Variants of an antibody Fv against a gene transfer agent protein

The starting design was an antibody Fv modelled against a largely helical patch of a gene transfer agent protein from Alphaproteobacteria. All structures were computed, as was every verdict on whether a change strengthened, weakened or maintained binding; nothing was measured.

Target: MNEHVAFFGDGERTFALTPDLIIELERKTGAGIGSLCLRFPEGNFRHAELVEIIRLSLIGGGTTPKEAAALADTYAAKRPLTEPFPIAVAVLQAVWSGTPAPTTEGQALPNG

Starting design: VH: EVQLVQSGAEVKKPGSSVKVSCKASGGYFIYFSFSWVRQAPGQGLEWMGVIYVLDGETDYAQKFQGRVTITADESTSTAYMELSSLRSEDTAVYYCARGIWFLRDGALHYWGQGTLVTVSS VL: NFMLTQPHSVSESPGKTVTISCTRSSGSIGKHGVQWYQQRPGSAPTTVIYRNSNRPSGVPDRFSGSIDSSSNSASLTISGLKTEDEADYYCQSIDKSTNVVVFGGGTKLTVL

Folding the sequences together gives this model.
């Protein structure tokens, strides 16, 4: 599972973008996922893009849509960028490169 | 605005070491990779290695393994390459180049201006 | 590691189209991305194509990259040649089995 776990607002939350949520993210932001992955590390993003990555990834991590909207509004949209931004980058990294299975479950593969 | 500004030219004797710096601006330093690529006079581009700043991982070309050390200093947004046991054939222009650390695709999106290192006896 | 083979030189007249090839010796070309760099005399390289066919901001659309799986090669195509295009061009890809970057030998483009 391509997930990121971080403290957010009131506790630890799971963030994940499923394939359907990536499509929804692209629709909501008007930006391709590849563009988002290149731009965020450079500091080149719109505020709405940041908030939507957080909101949709909370949903993908198991938070209800209603609660995800409230959390994103309170703890991303209305907070200093230093707080939600690292989470957004971690979510994009998980989308791009995935999270390898734990070492005890899977042996390191030859390609890397 | 993205800029990679390298330290000035150096003249070194065989057997010594050189440490070249690459100060980065634009974006968030920890989310980048920094590669070092050299070019001997009249020759092509030769990759030396990379650092992925966030996790501190490095990869080196086998030719330079044991002689090259690539580091990064987050507090100054500066990457470094140190090459030891210098020989005359190490005379080259040394470039730093920046990628995004989680892409791991080897793509170099921005380049520094280059640093000439001359090794002469 | 694999090798990337480029012609040593190519030439063409202003206004014409040139194609520079980059043939990979083993493993599939383009699977992990092919980059193209332009280096004018006395200058640092600049990136003109990344991930097979994408242009960075500021690179004219007369520069294009493509992959030919049947010949296991990548191509940089420059249409509407200008004298300012006279430079050395390098292809590059990563060997994911070793995480080592490989450059082609470079191609000198002369615009007559």
């Amino acid at each position: 599972m391509n997930e990121h776990v971080a403290f957010f607002g009131d506790g630890e939350r799971t963030f994940a973008l499923t394939p359907d949520l990536i499509i929804e993210l692209e629709r909501k932001t008007g930006a391709g996922i590849g563009s988002l992955c290149l731009r965020f590390p450079e500091g080149n993003f719109r505020h709405a893009e940041l908030v939507e990555i957080i909101r949709l990834s909370l949903i993908g991590g198991g938070t209800t849509p209603k609660e995800a909207a409230a959390l994103a509004d309170t703890y991303a949209a209305k907070r200093p960028l230093t707080e939600p931004f690292p989470i957004a980058v971690a979510v994009l990294q998980a989308v791009w490169s995935g999270t390898p299975a734990p070492t005890t479950e899977g042996q390191a593969l030859p390609n890397g | 605005e993205v800029q990679l500004v390298q330290s000035g030219a150096e003249v070194k004797k065989p057997g010594s070491s050189v440490k070249v710096s690459c100060k980065a601006s634009g974006g968030y330093f920890i989310y980048f990779s920094f590669s070092w690529v050299r070019q001997a006079p009249g020759q092509g581009l030769e990759w030396m290695g990379v650092i992925y700043v966030l996790d501190g991982e490095t990869d080196y070309a086998q030719k330079f393994q044991g002689r090259v050390t690539i580091t990064a200093d987050e507090s100054t947004s500066t990457a470094y390459m140190e090459l030891s046991s210098l020989r005359s054939e190490d005379t080259a222009v040394y470039y730093c180049a920046r990628g995004i650390w989680f892409l791991r695709d080897g793509a170099l999106h921005y380049w520094g201006q280059g640093t000439l290192v001359t090794v002469s006896s | 590691n694999f090798m990337l083979t480029q012609p040593h030189s190519v030439s063409e007249s202003p206004g014409k189209t040139v194609t520079i090839s980059c043939t990979r010796s083993s493993g599939s070309i383009g699977k992990h991305g092919v980059q193209w760099y332009q280096q004018r005399p006395g200058s640092a390289p600049t990136t003109v194509i990344y991930r097979n066919s994408n242009r960075p901001s500021g690179v004219p659309d007369r520069f294009s990259g493509s992959i030919d799986s049947s010949s296991n090669s990548a191509s940089l195509t420059i249409s509407g040649l200008k004298t300012e295009d006279e430079a050395d061009y390098y292809c590059q890809s990563i060997d994911k089995s070793t995480n080592v970057v490989v450059f082609g030998g470079g191609t000198k483009l002369t615009v007559l």

HC and LC mark the binder's heavy and light chains, each numbered sequentially rather than by an antibody scheme. In CDR-H1, HC Tyr28, Tyr31 and Phe32 gathered around target Pro41, with HC Tyr28 hydrogen-bonded to it backbone to backbone. In CDR-H3, HC Arg98 formed a salt bridge with target Glu42, while HC Ile100, Trp101, Phe102 and Leu103 lay across target Cys37, Leu38, Pro41, Gln93 and Trp96. LC Tyr50 rested on target Leu38 and LC Arg51 on target Trp96. Each variant was built on and compared with the current lead, initially this design.

1. HC F32S made predicted binding much weaker. The CDR-H1 phenylalanine had covered target Pro41 and Glu42, and with serine the Fv could not be placed reliably. A small hydroxyl side chain probably offered too little nonpolar surface for the proline ring and the carbon stem of the glutamate.

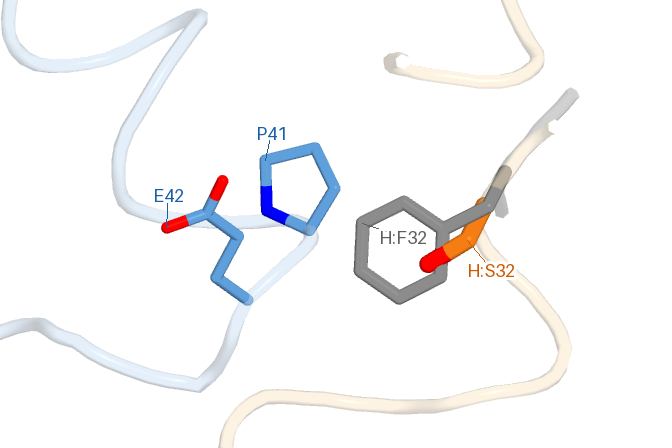
HC F32S beside target Pro41 and Glu42, with the old side chain in gray, the new one in orange and target residues in blue. Each close-up shows one of several predicted models, with close polar atoms joined by dashes; only those that persist from model to model count as bonds in the text.

2. With HC F32N + L103V, predicted binding was far weaker. HC Phe32 had lain against target Pro41 and Glu42, and HC Leu103 in CDR-H3 against target Trp96. No dependable bound arrangement emerged. Asparagine is polar and valine has less reach than leucine, so both sites may have lost nonpolar contact, but their effects could not be separated.

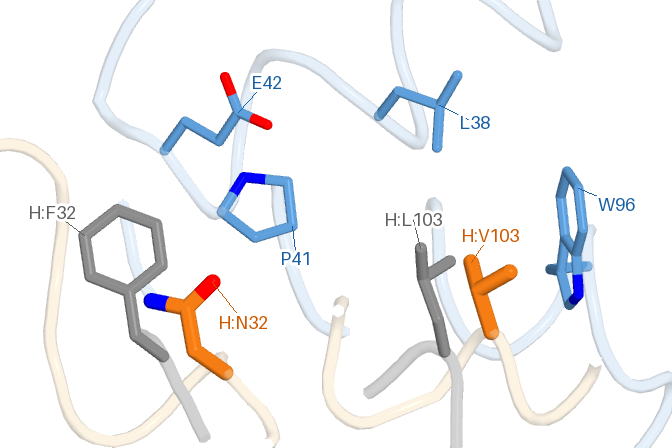
HC F32N + L103V with target Leu38, Pro41, Glu42 and Trp96.

3. HC F102L + LC S97T gave much weaker predicted binding. HC Phe102 had spanned target Cys37, Pro41, Gln93 and Trp96, whereas LC Ser97 in CDR-L3 had no consistent contact. The variant's placement was uncertain. Losing a broad, flat ring at the centre of the interface was the likelier cause, although neither change was tested alone.

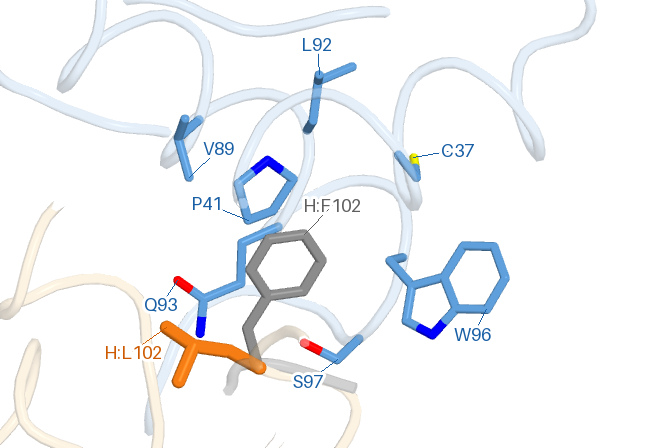
HC F102L among target Cys37, Pro41, Val89, Leu92, Gln93 and Trp96.

4. HC G27E + LC Y50N weakened predicted binding sharply. HC Gly27 in CDR-H1 had grazed target Pro41, Glu42 and Gly43, and the framework residue LC Tyr50 had covered target Leu38. Without a trustworthy model of the new complex, two explanations remained open: the added glutamate may have repelled target Glu42, or the small, polar asparagine may have left target Leu38 exposed.

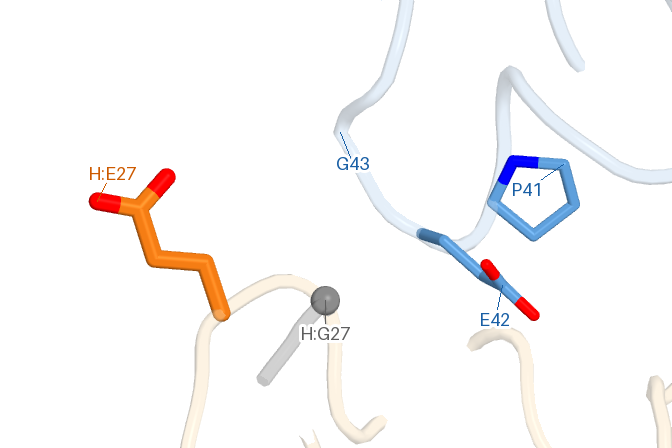
HC G27E, laid onto the earlier design's pose, near target Pro41, Glu42 and Gly43.

5. For HC H109D, predicted binding was much weaker. This CDR-H3 histidine had only brushed target Leu38, yet the variant found no convincing position on the target. A negative charge close to target Glu42 was a plausible reason for so large an effect at so light a contact.

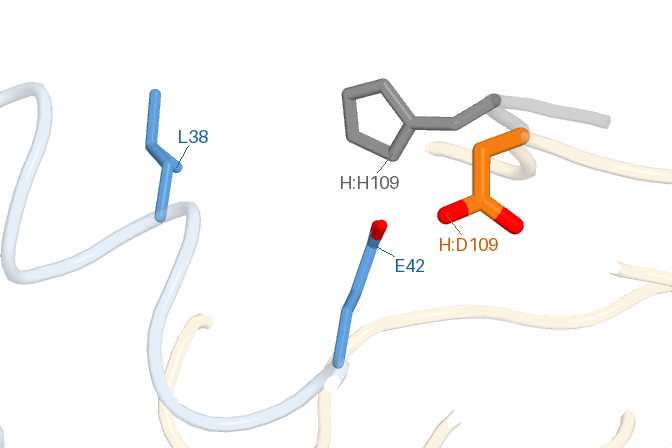
HC H109D with target Leu38 and Glu42.

6. HC F32L + L103F made predicted binding stronger, and this variant became the current lead. HC Leu32 only skimmed target Pro41 and Glu42, where the ring had sat firmly. HC Phe103, however, kept the contact with target Trp96 and extended to Cys37 and Leu38. HC Ile100, Trp101 and His109 gained packing against target Glu42, Val89 and Leu38 respectively, while LC Tyr50 lost its contact with target Leu38. Wider coverage of the hydrophobic patch probably outweighed the looser fit at HC position 32, which remained nonpolar.

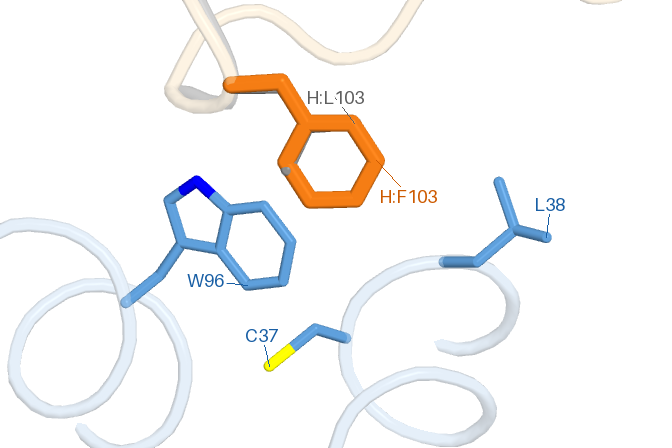
HC L103F with target Cys37, Leu38 and Trp96.

7. HC L32F + F103M strengthened predicted binding further, and both changes were carried forward. The restored HC Phe32 settled back onto target Pro41 and Glu42. HC Met103 still reached target Cys37, Leu38 and Trp96, and added a backbone hydrogen bond to that tryptophan. HC Tyr28 gained contact with target Glu42, while HC Ile100 and Trp101 lost their recent additions. Methionine is long and flexible, and seemed able to cover the same patch as the ring, but the improvement could have come from either change.

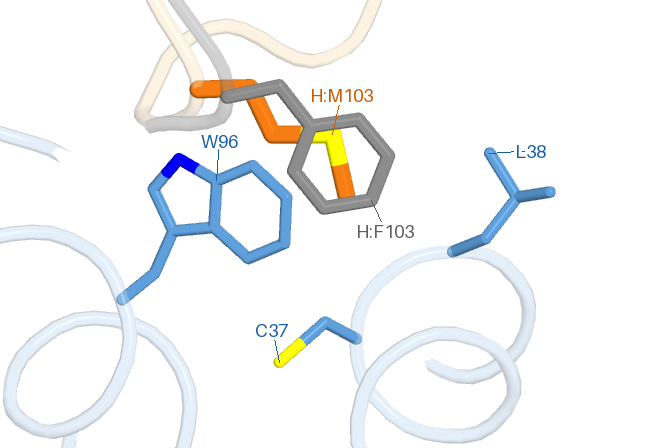
HC F103M with target Cys37, Leu38 and Trp96.

8. After HC Y28A + F32K, predicted binding was far weaker. HC Tyr28 had lain on target Glu42, Gly43 and Phe85, and HC Phe32 on target Pro41 and Glu42. With both CDR-H1 rings gone, the complex could not be modelled with confidence. Alanine could in principle keep the backbone hydrogen bond and lysine could pair with the glutamate, but any such benefit apparently fell short of the lost packing.

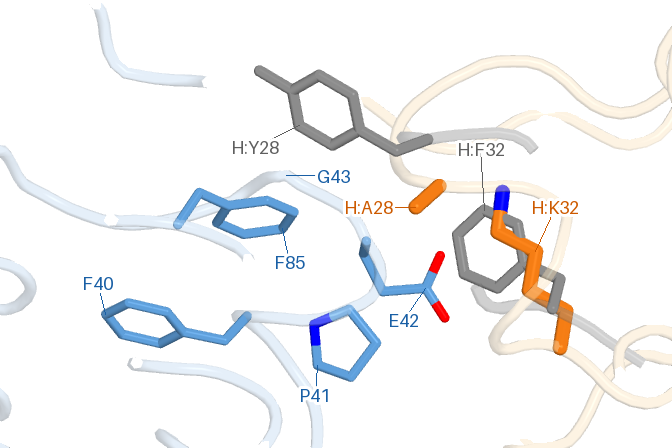
HC Y28A + F32K with target Phe40, Pro41, Glu42, Gly43 and Phe85.

9. HC L54K produced stronger predicted binding and was kept in the current lead. Neither leucine nor lysine at this CDR-H2 position contacted the target consistently. Elsewhere, HC Trp101 regained target Val89, while HC Tyr28 lost its packing against target Glu42 and HC Phe102 against target Pro41. Lysine generally suits a solvent-facing site better than leucine, but the contacts did not explain the gain.

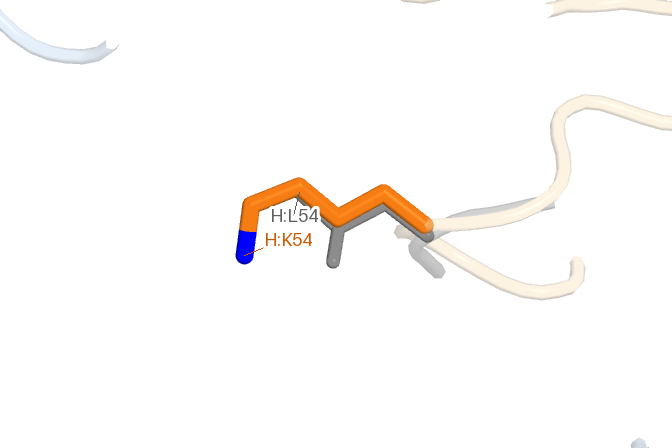
HC L54K, with the old binder laid onto the new pose and no target residue close enough to draw.

10. HC G27R + I100F left predicted binding much weaker. HC Gly27 had sat at the edge of target Pro41, Glu42 and Gly43, and HC Ile100 in CDR-H3 had fitted against target Leu38 and Pro41. The variant had no reliable binding geometry. Both changes added considerable bulk near the same proline, so crowding by either was a reasonable inference.

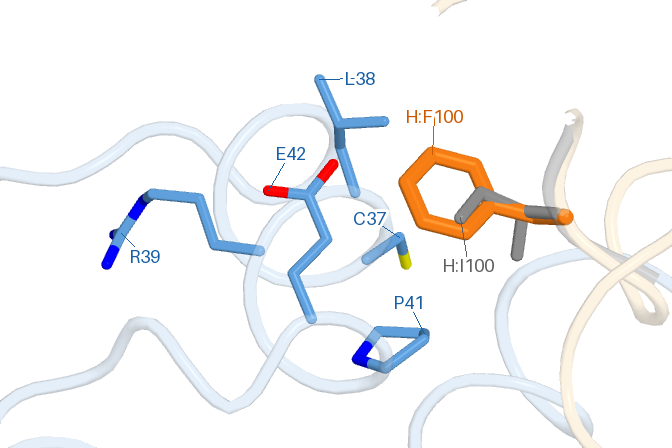
HC I100F, laid onto the earlier design's pose, with target Cys37, Leu38, Arg39, Pro41 and Glu42.

11. With HC D55F + G56D, predicted binding became far weaker. Neither CDR-H2 residue had engaged the target steadily. The new HC Phe55 merely grazed target Thr103, and HC Asp56 made no lasting contact. HC Phe102 recovered target Pro41 as HC Trp101 lost target Val89. These small shifts did not account for the size of the loss, which might instead reflect an exposed ring or a loop strained by losing its glycine.

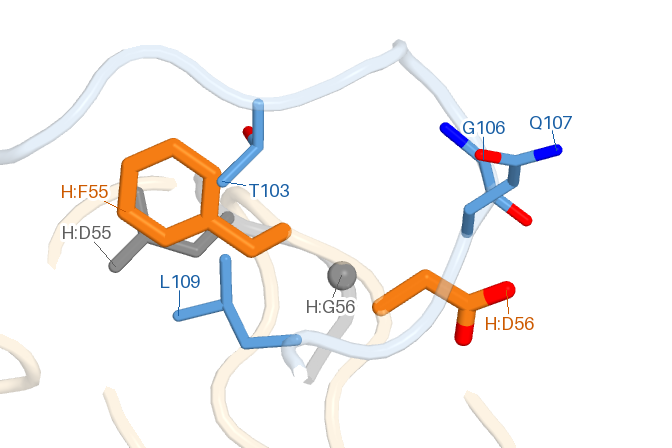
HC D55F + G56D with target Thr103, Gly106, Gln107 and Leu109.

12. HC G27K + D105V greatly weakened predicted binding. HC Gly27 had lightly touched target Pro41, Glu42 and Gly43, as had HC Asp105 in CDR-H3 at target Trp96; neither replacement held a steady contact. The Fv shifted, bringing HC Tyr28 against target Glu42 and HC Phe102 against target Pro41. It lost the backbone hydrogen bonds from HC Tyr28 to target Pro41 and from HC Met103 to target Trp96. One or both of the replaced residues may have helped shape the loops that made those bonds.

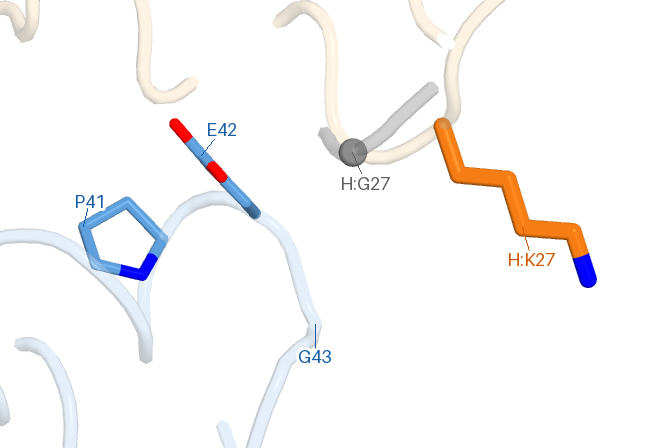
HC G27K near target Pro41, Glu42 and Gly43.

13. HC Y31F + F102W resulted in much weaker predicted binding. HC Tyr31 in CDR-H1 had covered target Pro41, Phe85 and Val89, and HC Phe102 had nestled among target Cys37, Leu92, Gln93 and Trp96. Although both positions stayed aromatic, no credible complex was obtained. The larger indole may have overfilled its site, though a role for the missing tyrosine hydroxyl could not be excluded.

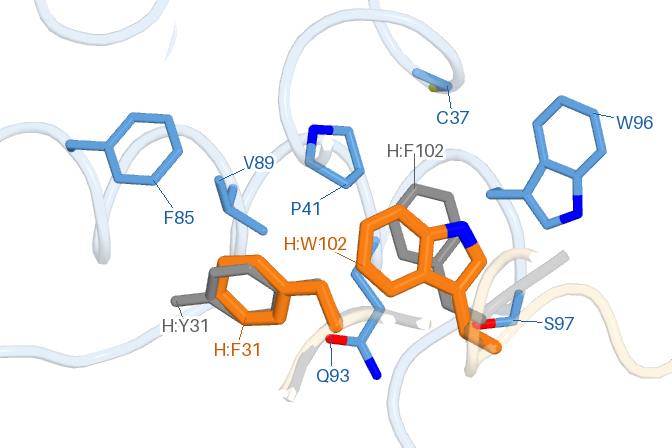
HC Y31F + F102W with target Cys37, Pro41, Phe85, Val89, Gln93 and Trp96.

14. For HC W101Y + F102I, predicted binding was far weaker. HC Tyr101 retained target Gln93 but lacked the tryptophan's contact with target Val89. HC Ile102 kept the phenylalanine's partners, added target Pro41 and Val89, and made a backbone hydrogen bond to target Ser97. The Fv moved, however: HC Ile100 left target Pro41, and HC Met103 lost its hydrogen bond to target Trp96. The smaller CDR-H3 side chains probably let the loop settle differently, gaining neighbours at one position at the expense of the overall fit.

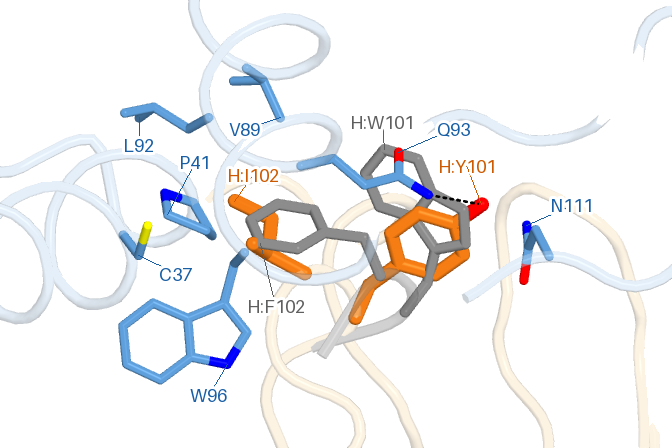
HC W101Y + F102I with target Cys37, Pro41, Val89, Leu92, Gln93 and Trp96.

15. HC H109D, this time made in the current lead, gave weaker predicted binding. The histidine had been resting against target Leu38, whereas the aspartate lay close to the negatively charged target Glu42. The Fv shifted, and HC Tyr28 came into contact with that glutamate. Charge repulsion, together with lost packing, was a likely explanation and agreed with variant 5.

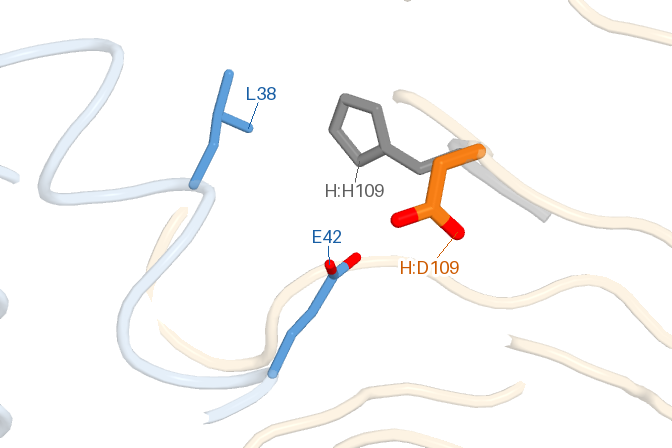
HC H109D beside target Leu38 and Glu42.

16. HC I100V left predicted binding essentially unchanged, and the current lead kept isoleucine. Valine, one carbon smaller, only brushed target Cys37, Leu38 and Pro41, where isoleucine had pressed against the latter two. A new hydrogen bond from HC Tyr110 to target Glu42 may have offset the looser packing.

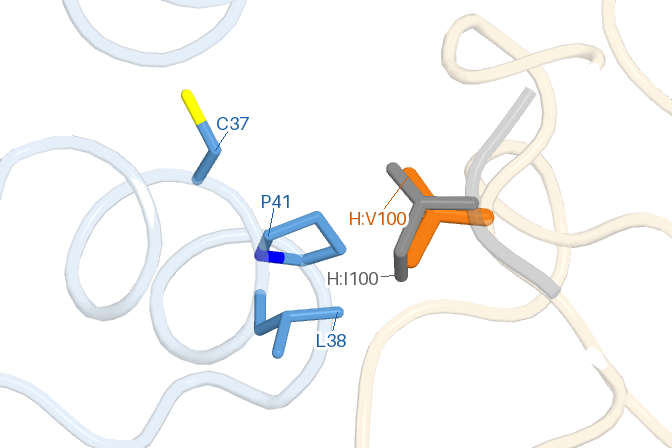
HC I100V with target Cys37, Leu38 and Pro41.

The best design was variant 9, which differed from the start by HC L54K + L103M. Its predicted binding was much stronger than the starting design's, and its interface was modelled with moderate confidence.

Final design: VH: EVQLVQSGAEVKKPGSSVKVSCKASGGYFIYFSFSWVRQAPGQGLEWMGVIYVKDGETDYAQKFQGRVTITADESTSTAYMELSSLRSEDTAVYYCARGIWFMRDGALHYWGQGTLVTVSS VL: NFMLTQPHSVSESPGKTVTISCTRSSGSIGKHGVQWYQQRPGSAPTTVIYRNSNRPSGVPDRFSGSIDSSSNSASLTISGLKTEDEADYYCQSIDKSTNVVVFGGGTKLTVL

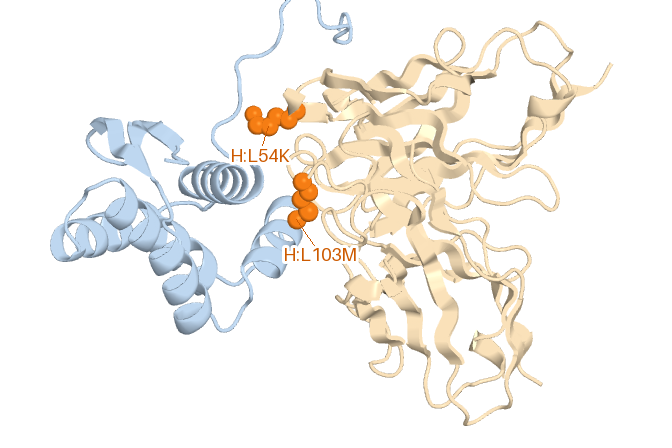
The whole final complex, with the target in pale blue, the binder in pale orange and side chains that differ from the start as orange spheres.

Overall, the predictions favored nonpolar coverage of two adjoining areas. Around target Pro41 and Phe85, the best design used aromatic HC Tyr28, Tyr31 and Phe32; leucine was tolerated at HC position 32 alongside another change, but every variant with a polar residue there fared badly. Across target Cys37, Leu38 and the helix from Val89 to Trp96, the predictions favored HC Ile100 or Val100, HC Trp101 and Phe102, and a far-reaching hydrophobic residue such as methionine or phenylalanine at HC position 103. Most of these preferences rested on paired changes. At the rim, the best design kept HC Arg98 paired with target Glu42, HC His109 and LC Tyr50 on target Leu38, and LC Arg51 on target Trp96, while HC Lys54 helped without steady contact. The predictions argued most directly against serine at HC position 32 and an acidic residue near target Glu42, and more tentatively against resizing HC Phe102, enlarging HC Ile100 or replacing HC Gly27 or Gly56 with charged residues.